Mutating a minibinder against the UPF0235 protein KKD33_00175

The target is KKD33_00175, a UPF0235 protein from a Verrucomicrobiota bacterium; the sequence used here may be one domain of it. The site is a largely hydrophobic face of beta strands, bordered by loops with polar and charged side chains. All the structures and binding effects described here are computed by a prediction model, and none is measured in a laboratory.

Target sequence: MNWITATKTGVMLSVHACPRAAQDQVQGLHGDAVKIRLRAPPADGRANNALIAFLSRILDVPARHLIIVAGHSSRRKRVAIAGVTEAAVRAKLGL

Starting binder, 83 residues: DKEERIRELAEEFLEFFKENDGDVDAFVEKLKKLSKQELIDIVIFLIKHYQSDEAAEIALQIYIYLGDIGGDPSEIRKALAKR

Predicted starting complex, target first:
Amino acid sequence: MNWITATKTGVMLSVHACPRAAQDQVQGLHGDAVKIRLRAPPADGRANNALIAFLSRILDVPARHLIIVAGHSSRRKRVAIAGVTEAAVRAKLGL
Amino acid sequence: DKEERIRELAEEFLEFFKENDGDVDAFVEKLKKLSKQELIDIVIFLIKHYQSDEAAEIALQIYIYLGDIGGDPSEIRKALAKR
């Protein structure tokens, strides 16, 4: 499985979230996922909200154009994003 | 049965999206016929019961539409957080 896949309306990302980090940061590729560090703790959906907010900022898309579709209670998550191309996402994440 | 109706609607949207090559305008016209609560229920159902990229993409498009018409996404976020 690839960490990013083009869809008809955007992309699908496979994310390995690392909560309780010093800062929000794209750390790089790890296997078939992009590793993303998040300052938020993992509890009560805070890491999920931080992930959406971080991706919204770095990709320059409205937060409501992103939704976590799998892995809400797992570090390994899948995120659907509308209104961006695979190429644009790669450029913005430096991958 | 409410759950059976939501499943049938979700399946109809999956087929419609495939057959219309993801045409958002045609998709939106179909969404306008449904209530906000039906849209919420369909998004939750698609994400909870399907693993395909197509189901995720459809759920996202409905989620975006719901926001466009002033719907409150908090019920969706709460339901999905329980996964």

The binder makes most of its contacts through helix 4, with help from helix 3, helix 5, a loop and its tail. Each design below is made from the best design so far and compared with it, beginning with the starting binder.

The first design is Tyr63→Met + Asp68→Glu, and computed binding goes down. Both positions are in helix 4, where Tyr63 lies against target Arg64 and Ile67, and Asp68 forms a salt bridge with that same arginine. Met63 keeps only the Ile67 contact, and Glu68 finds no lasting partner despite keeping the charge. Binder Arg77 gains hydrogen bonds to the target backbone, while some other contacts disappear. Letting go of Arg64 may be the cost, but the two mutations cannot be judged separately, and both are dropped.

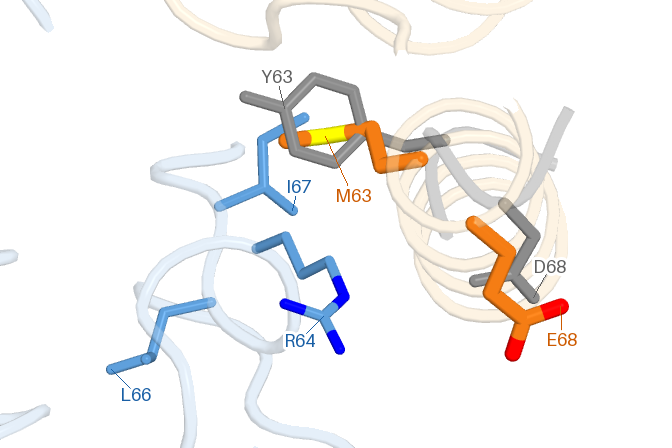
Tyr63→Met + Asp68→Glu near target Arg64, Leu66 and Ile67, with old side chains in gray, new ones in orange and target residues in blue. Dashes in these pictures mark polar contacts in a single prediction; the text follows the consensus of the predictions, so the two can differ.

With Glu57→Tyr, predicted affinity decreases sharply. Glu57, in helix 4, rests against a target loop at Thr7 and Lys8, and hydrogen bonds to the backbone of Lys8 and Thr9 and to the Thr9 side chain. With tyrosine there, the binder can no longer be placed reliably. A carboxylate can accept several hydrogen bonds in a small space, which a bulky phenol probably cannot imitate.

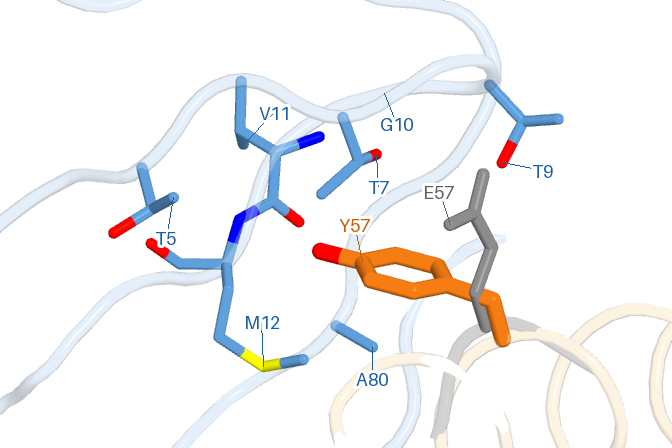
Glu57→Tyr among target residues including Thr7, Thr9, Gly10 and Met12.

Leu60→His has a negative predicted effect. Leu60 points from helix 4 into the middle of the site, touching target His65, Leu66, Ile67, Ala80, Ile81 and Ala82. Histidine keeps much of that packing and adds a hydrogen bond to the His65 backbone, but binder Glu57 loses its hydrogen bonds to target Thr9. A flat, polar ring seems to fit this greasy patch less well than leucine does.

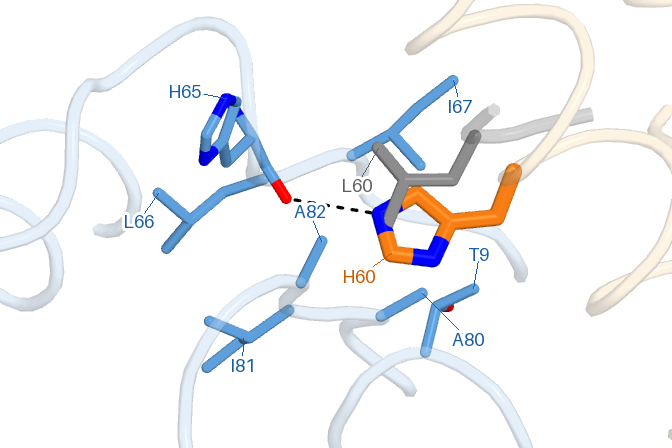
Leu60→His with target Thr9, His65 to Ile67 and Ala80 to Ala82.

Next is Glu57→Gly, for which computed binding goes down. Glycine has no side chain to bond with the target loop and only grazes Thr9. The salt bridge from binder Asp21 to target Lys8 also goes. New hydrogen bonds to target Thr5 and His72 apparently do not make up for the looser hold on the loop.

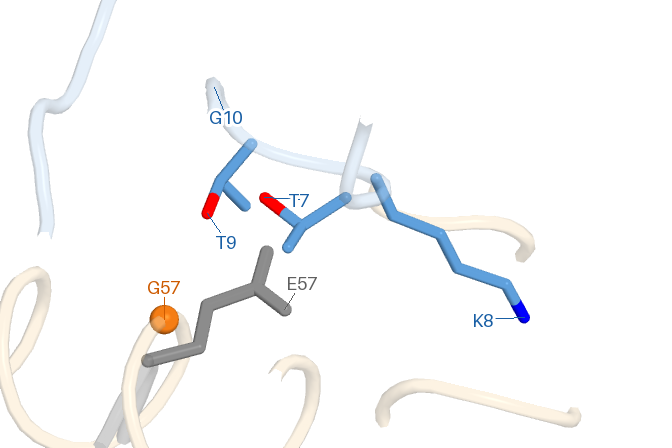
Glu57→Gly beside target Thr7, Lys8, Thr9 and Gly10.

For Asp21→Gly + Asp68→Tyr, predicted affinity decreases. Each mutation removes a salt bridge: Asp21, in a binder loop, pairs with target Lys8, and Asp68 pairs with target Arg64. Gly21 hardly reaches the lysine, and Tyr68 makes no consistent contact. Charge pairing at the rim of the site probably helps, although this design does not show which pair matters more.

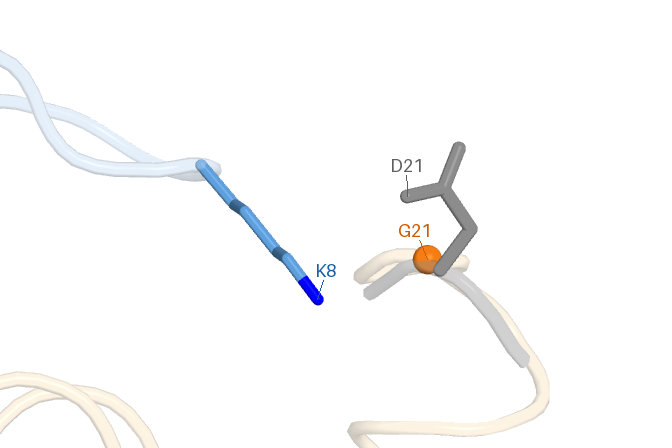
Asp21→Gly beside target Lys8.

Tyr63→Asp makes computed binding go down. The aspartate forms a salt bridge with target Arg64 and also bonds to it through the backbone, and binder Gly71 and Pro73 join in around the arginine. However, the tyrosine's contact with target Ile67 is gone, and binder Asp68 loses its own bridge to Arg64. The likely result is one salt bridge traded for another, at the price of hydrophobic packing.

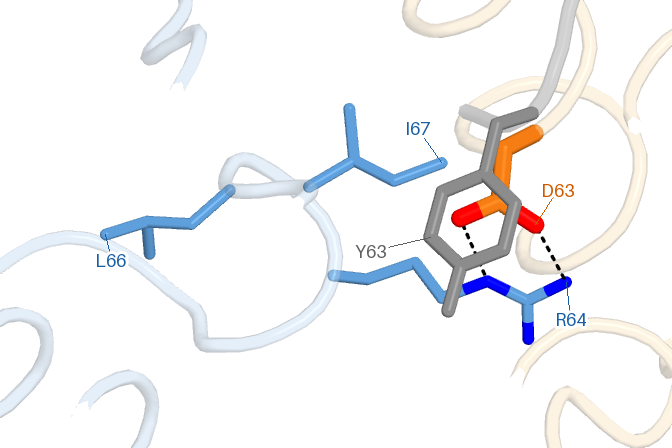
Tyr63→Asp with target Arg64, Leu66 and Ile67.

The predicted effect of Glu57→Phe + Leu60→Asp is strongly negative. No trustworthy bound arrangement emerges, so there are no new contacts to inspect. Chemically, the phenylalanine side chain cannot replace the hydrogen bonds to the target loop, and aspartate would bring a charge onto the hydrophobic patch that leucine covers. Either or both could be responsible.

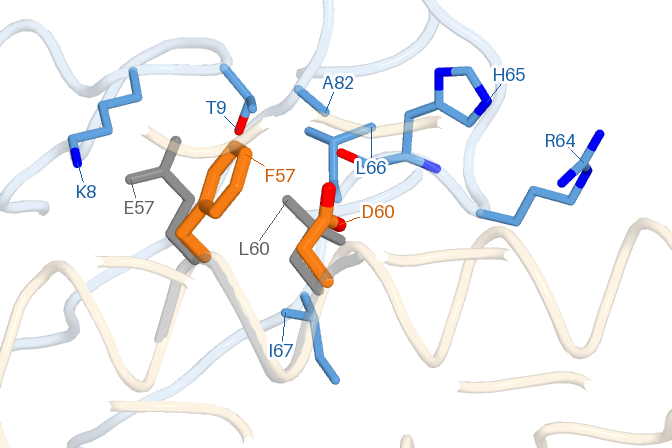
Glu57→Phe + Leu60→Asp laid onto the earlier design's pose, near target residues including Lys8, Thr9, His65, Ile67 and Ala82.

Ile64→Val leaves predicted affinity about the same. This helix 4 residue leans on target His65, and valine, one carbon smaller, still does. Some contacts with target Lys8 and Met12 drop out elsewhere without evident cost. The position seems to tolerate a small trim, but the mutation is not kept.

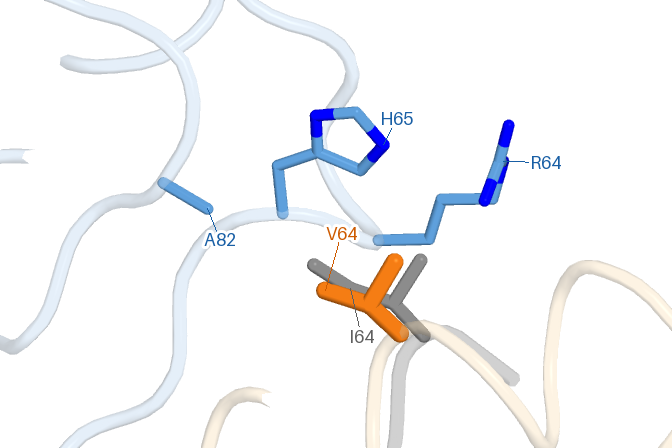
Ile64→Val near target Arg64, His65 and Ala82.

With Arg83→Ile, computed binding is essentially unchanged. The binder's last residue gives up a hydrogen bond from its backbone to target Ser73, and the isoleucine only brushes target His72. Chain ends are often mobile, which may be why this bond counts for little.

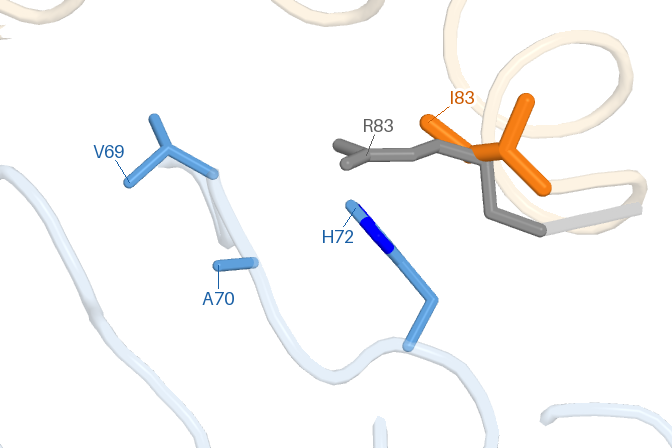
Arg83→Ile near target Val69, Ala70 and His72.

Gln61→Lys has a neutral predicted effect. Gln61, in helix 4, touches target Thr9 and hydrogen bonds to it, whereas lysine makes only a glancing contact. The tail's bond to target Ser73 is lost too. Gln61 thus appears to be a dispensable partner for Thr9, perhaps because binder Glu57 still holds it.

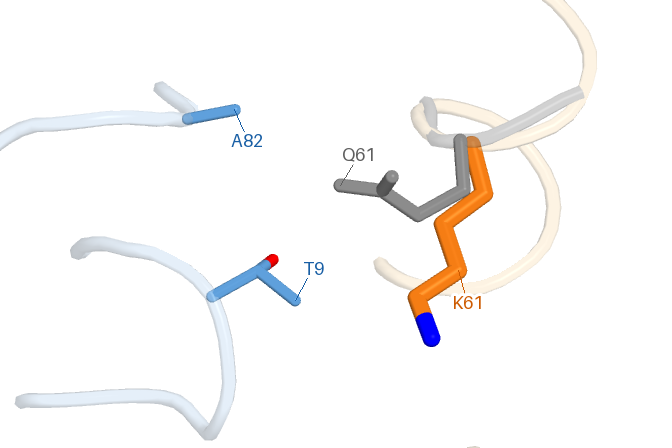
Gln61→Lys with target Thr9 and Ala82.

For Glu57→Asn + Gly67→Glu, computed binding goes down a long way. The binder has no dependable placement on the target. Asparagine is shorter than glutamate and uncharged, so it may fail to hold the target loop. Gly67, further along helix 4, has no regular target contact, but adding a charged side chain there could contribute as well. The starting binder remains the best design so far.

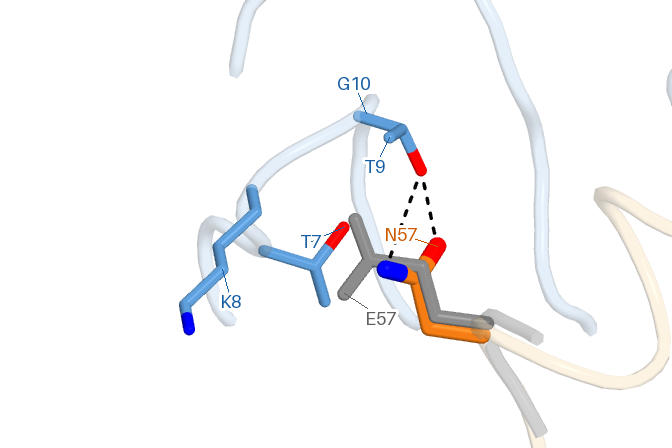
Glu57→Asn beside target Thr7, Lys8, Thr9 and Gly10.

With Ala56→Gly, predicted affinity increases. Ala56, in helix 4, sits against target Val69, while glycine only skims target Val69 and Ala80, and the tail's bond to Ser73 disappears. These contacts do not explain the gain. Removing the methyl group might let the helix settle more comfortably on the strands, but that is a guess. This becomes the best design so far, and Gly56 is carried forward.

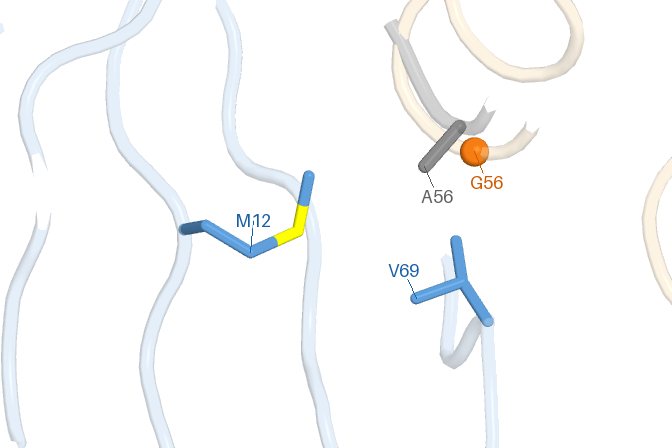
Ala56→Gly near target Met12 and Val69.

Ile47→Leu + Leu60→Glu causes a large decrease in predicted affinity. Ile47, in helix 3, covers target Ile67 and Val69 next to the patch under Leu60, and after the mutations the model cannot settle on a complex. The charge at position 60 is the likelier cause, in line with the histidine and aspartate designs, although the milder change at 47 is not tested alone.

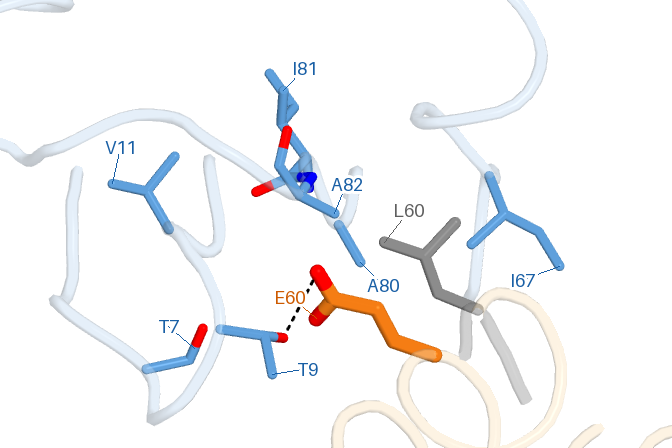
Leu60→Glu among target residues including Ile67, Ala80, Ile81 and Ala82.

The predicted effect of Ile76→Leu is negative. Ile76, in helix 5, has only a faint contact with target Ile67, and leucine loses even that. Nearby, binder Leu80 moves its contact from target His72 to Ile67. The different branching may alter how helix 5 sits, so even a conservative mutation at the edge of the interface can matter.

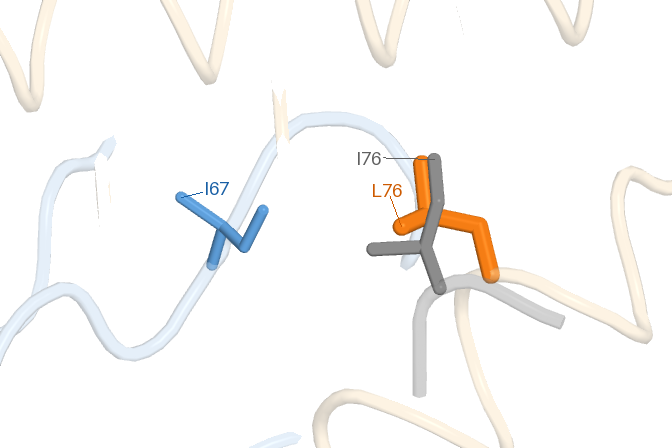
Ile76→Leu beside target Ile67.

After Gln61→Asn, computed binding stays about level. The shorter amide still touches target Thr9 and hydrogen bonds to it, though binder Glu57 no longer packs against that threonine. Together with the lysine result, this suggests that position 61 accepts a range of polar side chains. Gln61 stays.

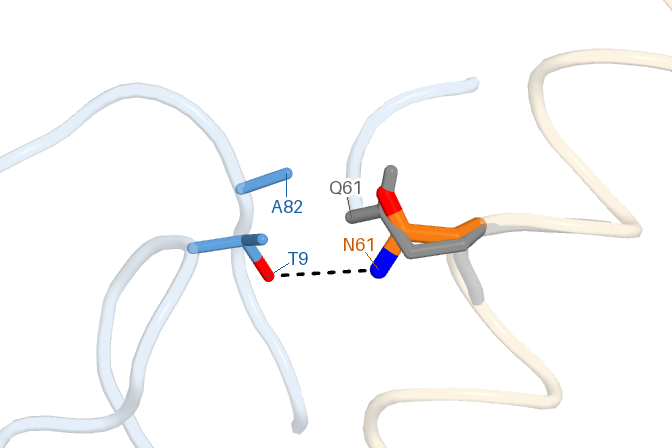
Gln61→Asn with target Thr9 and Ala82.

With Lys2→Ser + Ala81→Glu, computed binding goes up. Position 2, in helix 1, has no sustained contact with the target before or after. Neither does Ala81 in helix 5, but the longer glutamate just reaches target Asp44, Gly45, Asn48, Asn49 and His72. Those light contacts may help, as may a more negative binder facing a target rich in basic residues. Neither mutation can take the credit alone, and both join Gly56 in the best design so far.

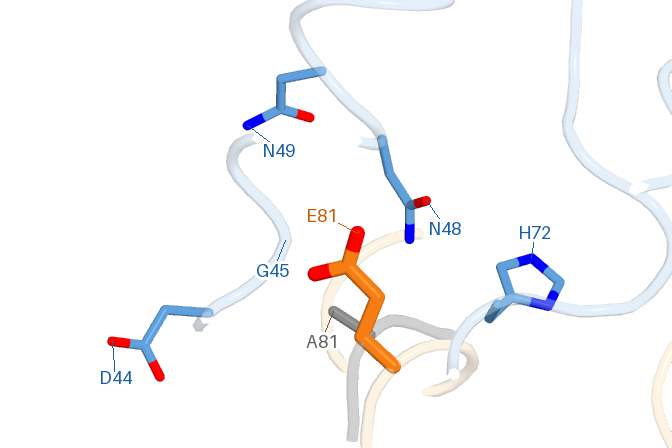
Ala81→Glu near target Asp44, Gly45, Asn48, Asn49 and His72.

For Glu57→Ala, predicted affinity decreases. In the best design so far, Glu57 hydrogen bonds to the side chains of target Thr7 and Thr9 and to the backbone of Lys8 and Thr9. Alanine retains only a packing contact with Thr7, and a new bond from binder Asp53 to target Thr5 does not rescue it. Since alanine suits a helix well, the missing carboxylate is a better explanation than helix flexibility for both this and the Glu57→Gly result. Glu57 stays.

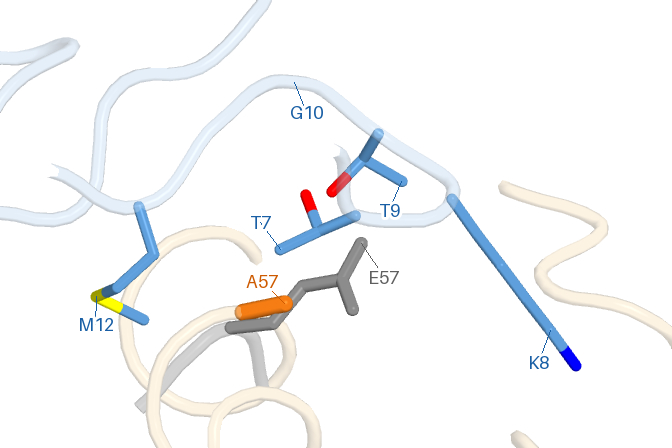
Glu57→Ala with target Thr7 to Gly10 and Met12.

The best design overall is Lys2→Ser + Ala56→Gly + Ala81→Glu. Its predicted affinity is higher than that of the starting binder, and its interface is modelled with confidence.

Final sequence: DSEERIRELAEEFLEFFKENDGDVDAFVEKLKKLSKQELIDIVIFLIKHYQSDEAGEIALQIYIYLGDIGGDPSEIRKALEKR

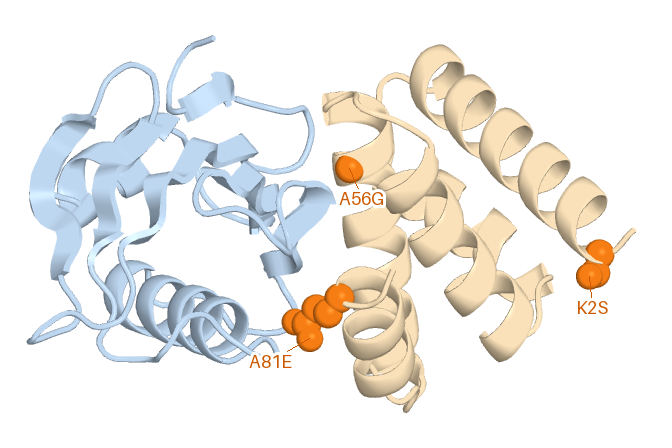
The whole final complex, with the target in pale blue, the binder in pale orange and side chains that differ from the start as orange spheres.

For this target, the predictions favor a helix with two anchors. One is a glutamate at binder position 57, hydrogen bonded to the target loop from Thr7 to Thr9. The other is a hydrophobic residue at 60, here leucine, set against target Ile67 and Ala80 to Ala82. Around them, the favored design keeps Tyr63 over target Arg64 and Ile67, isoleucine at 76, and aspartates at 21 and 68 paired with target Lys8 and Arg64. Binder Ile47 on the strands and the salt bridge from binder Asp53 to target Arg78 also persist, though neither is tested alone.

The predictions also prefer glycine to alanine at 56, and favor Ser2 and Glu81 as a pair, while positions 61, 64 and 83 tolerate the mutations tried. What they advise against is a tiny or aromatic side chain at 57, a polar or charged one at 60, stripping the salt bridges from the rim, and giving up hydrophobic packing to gain a polar contact.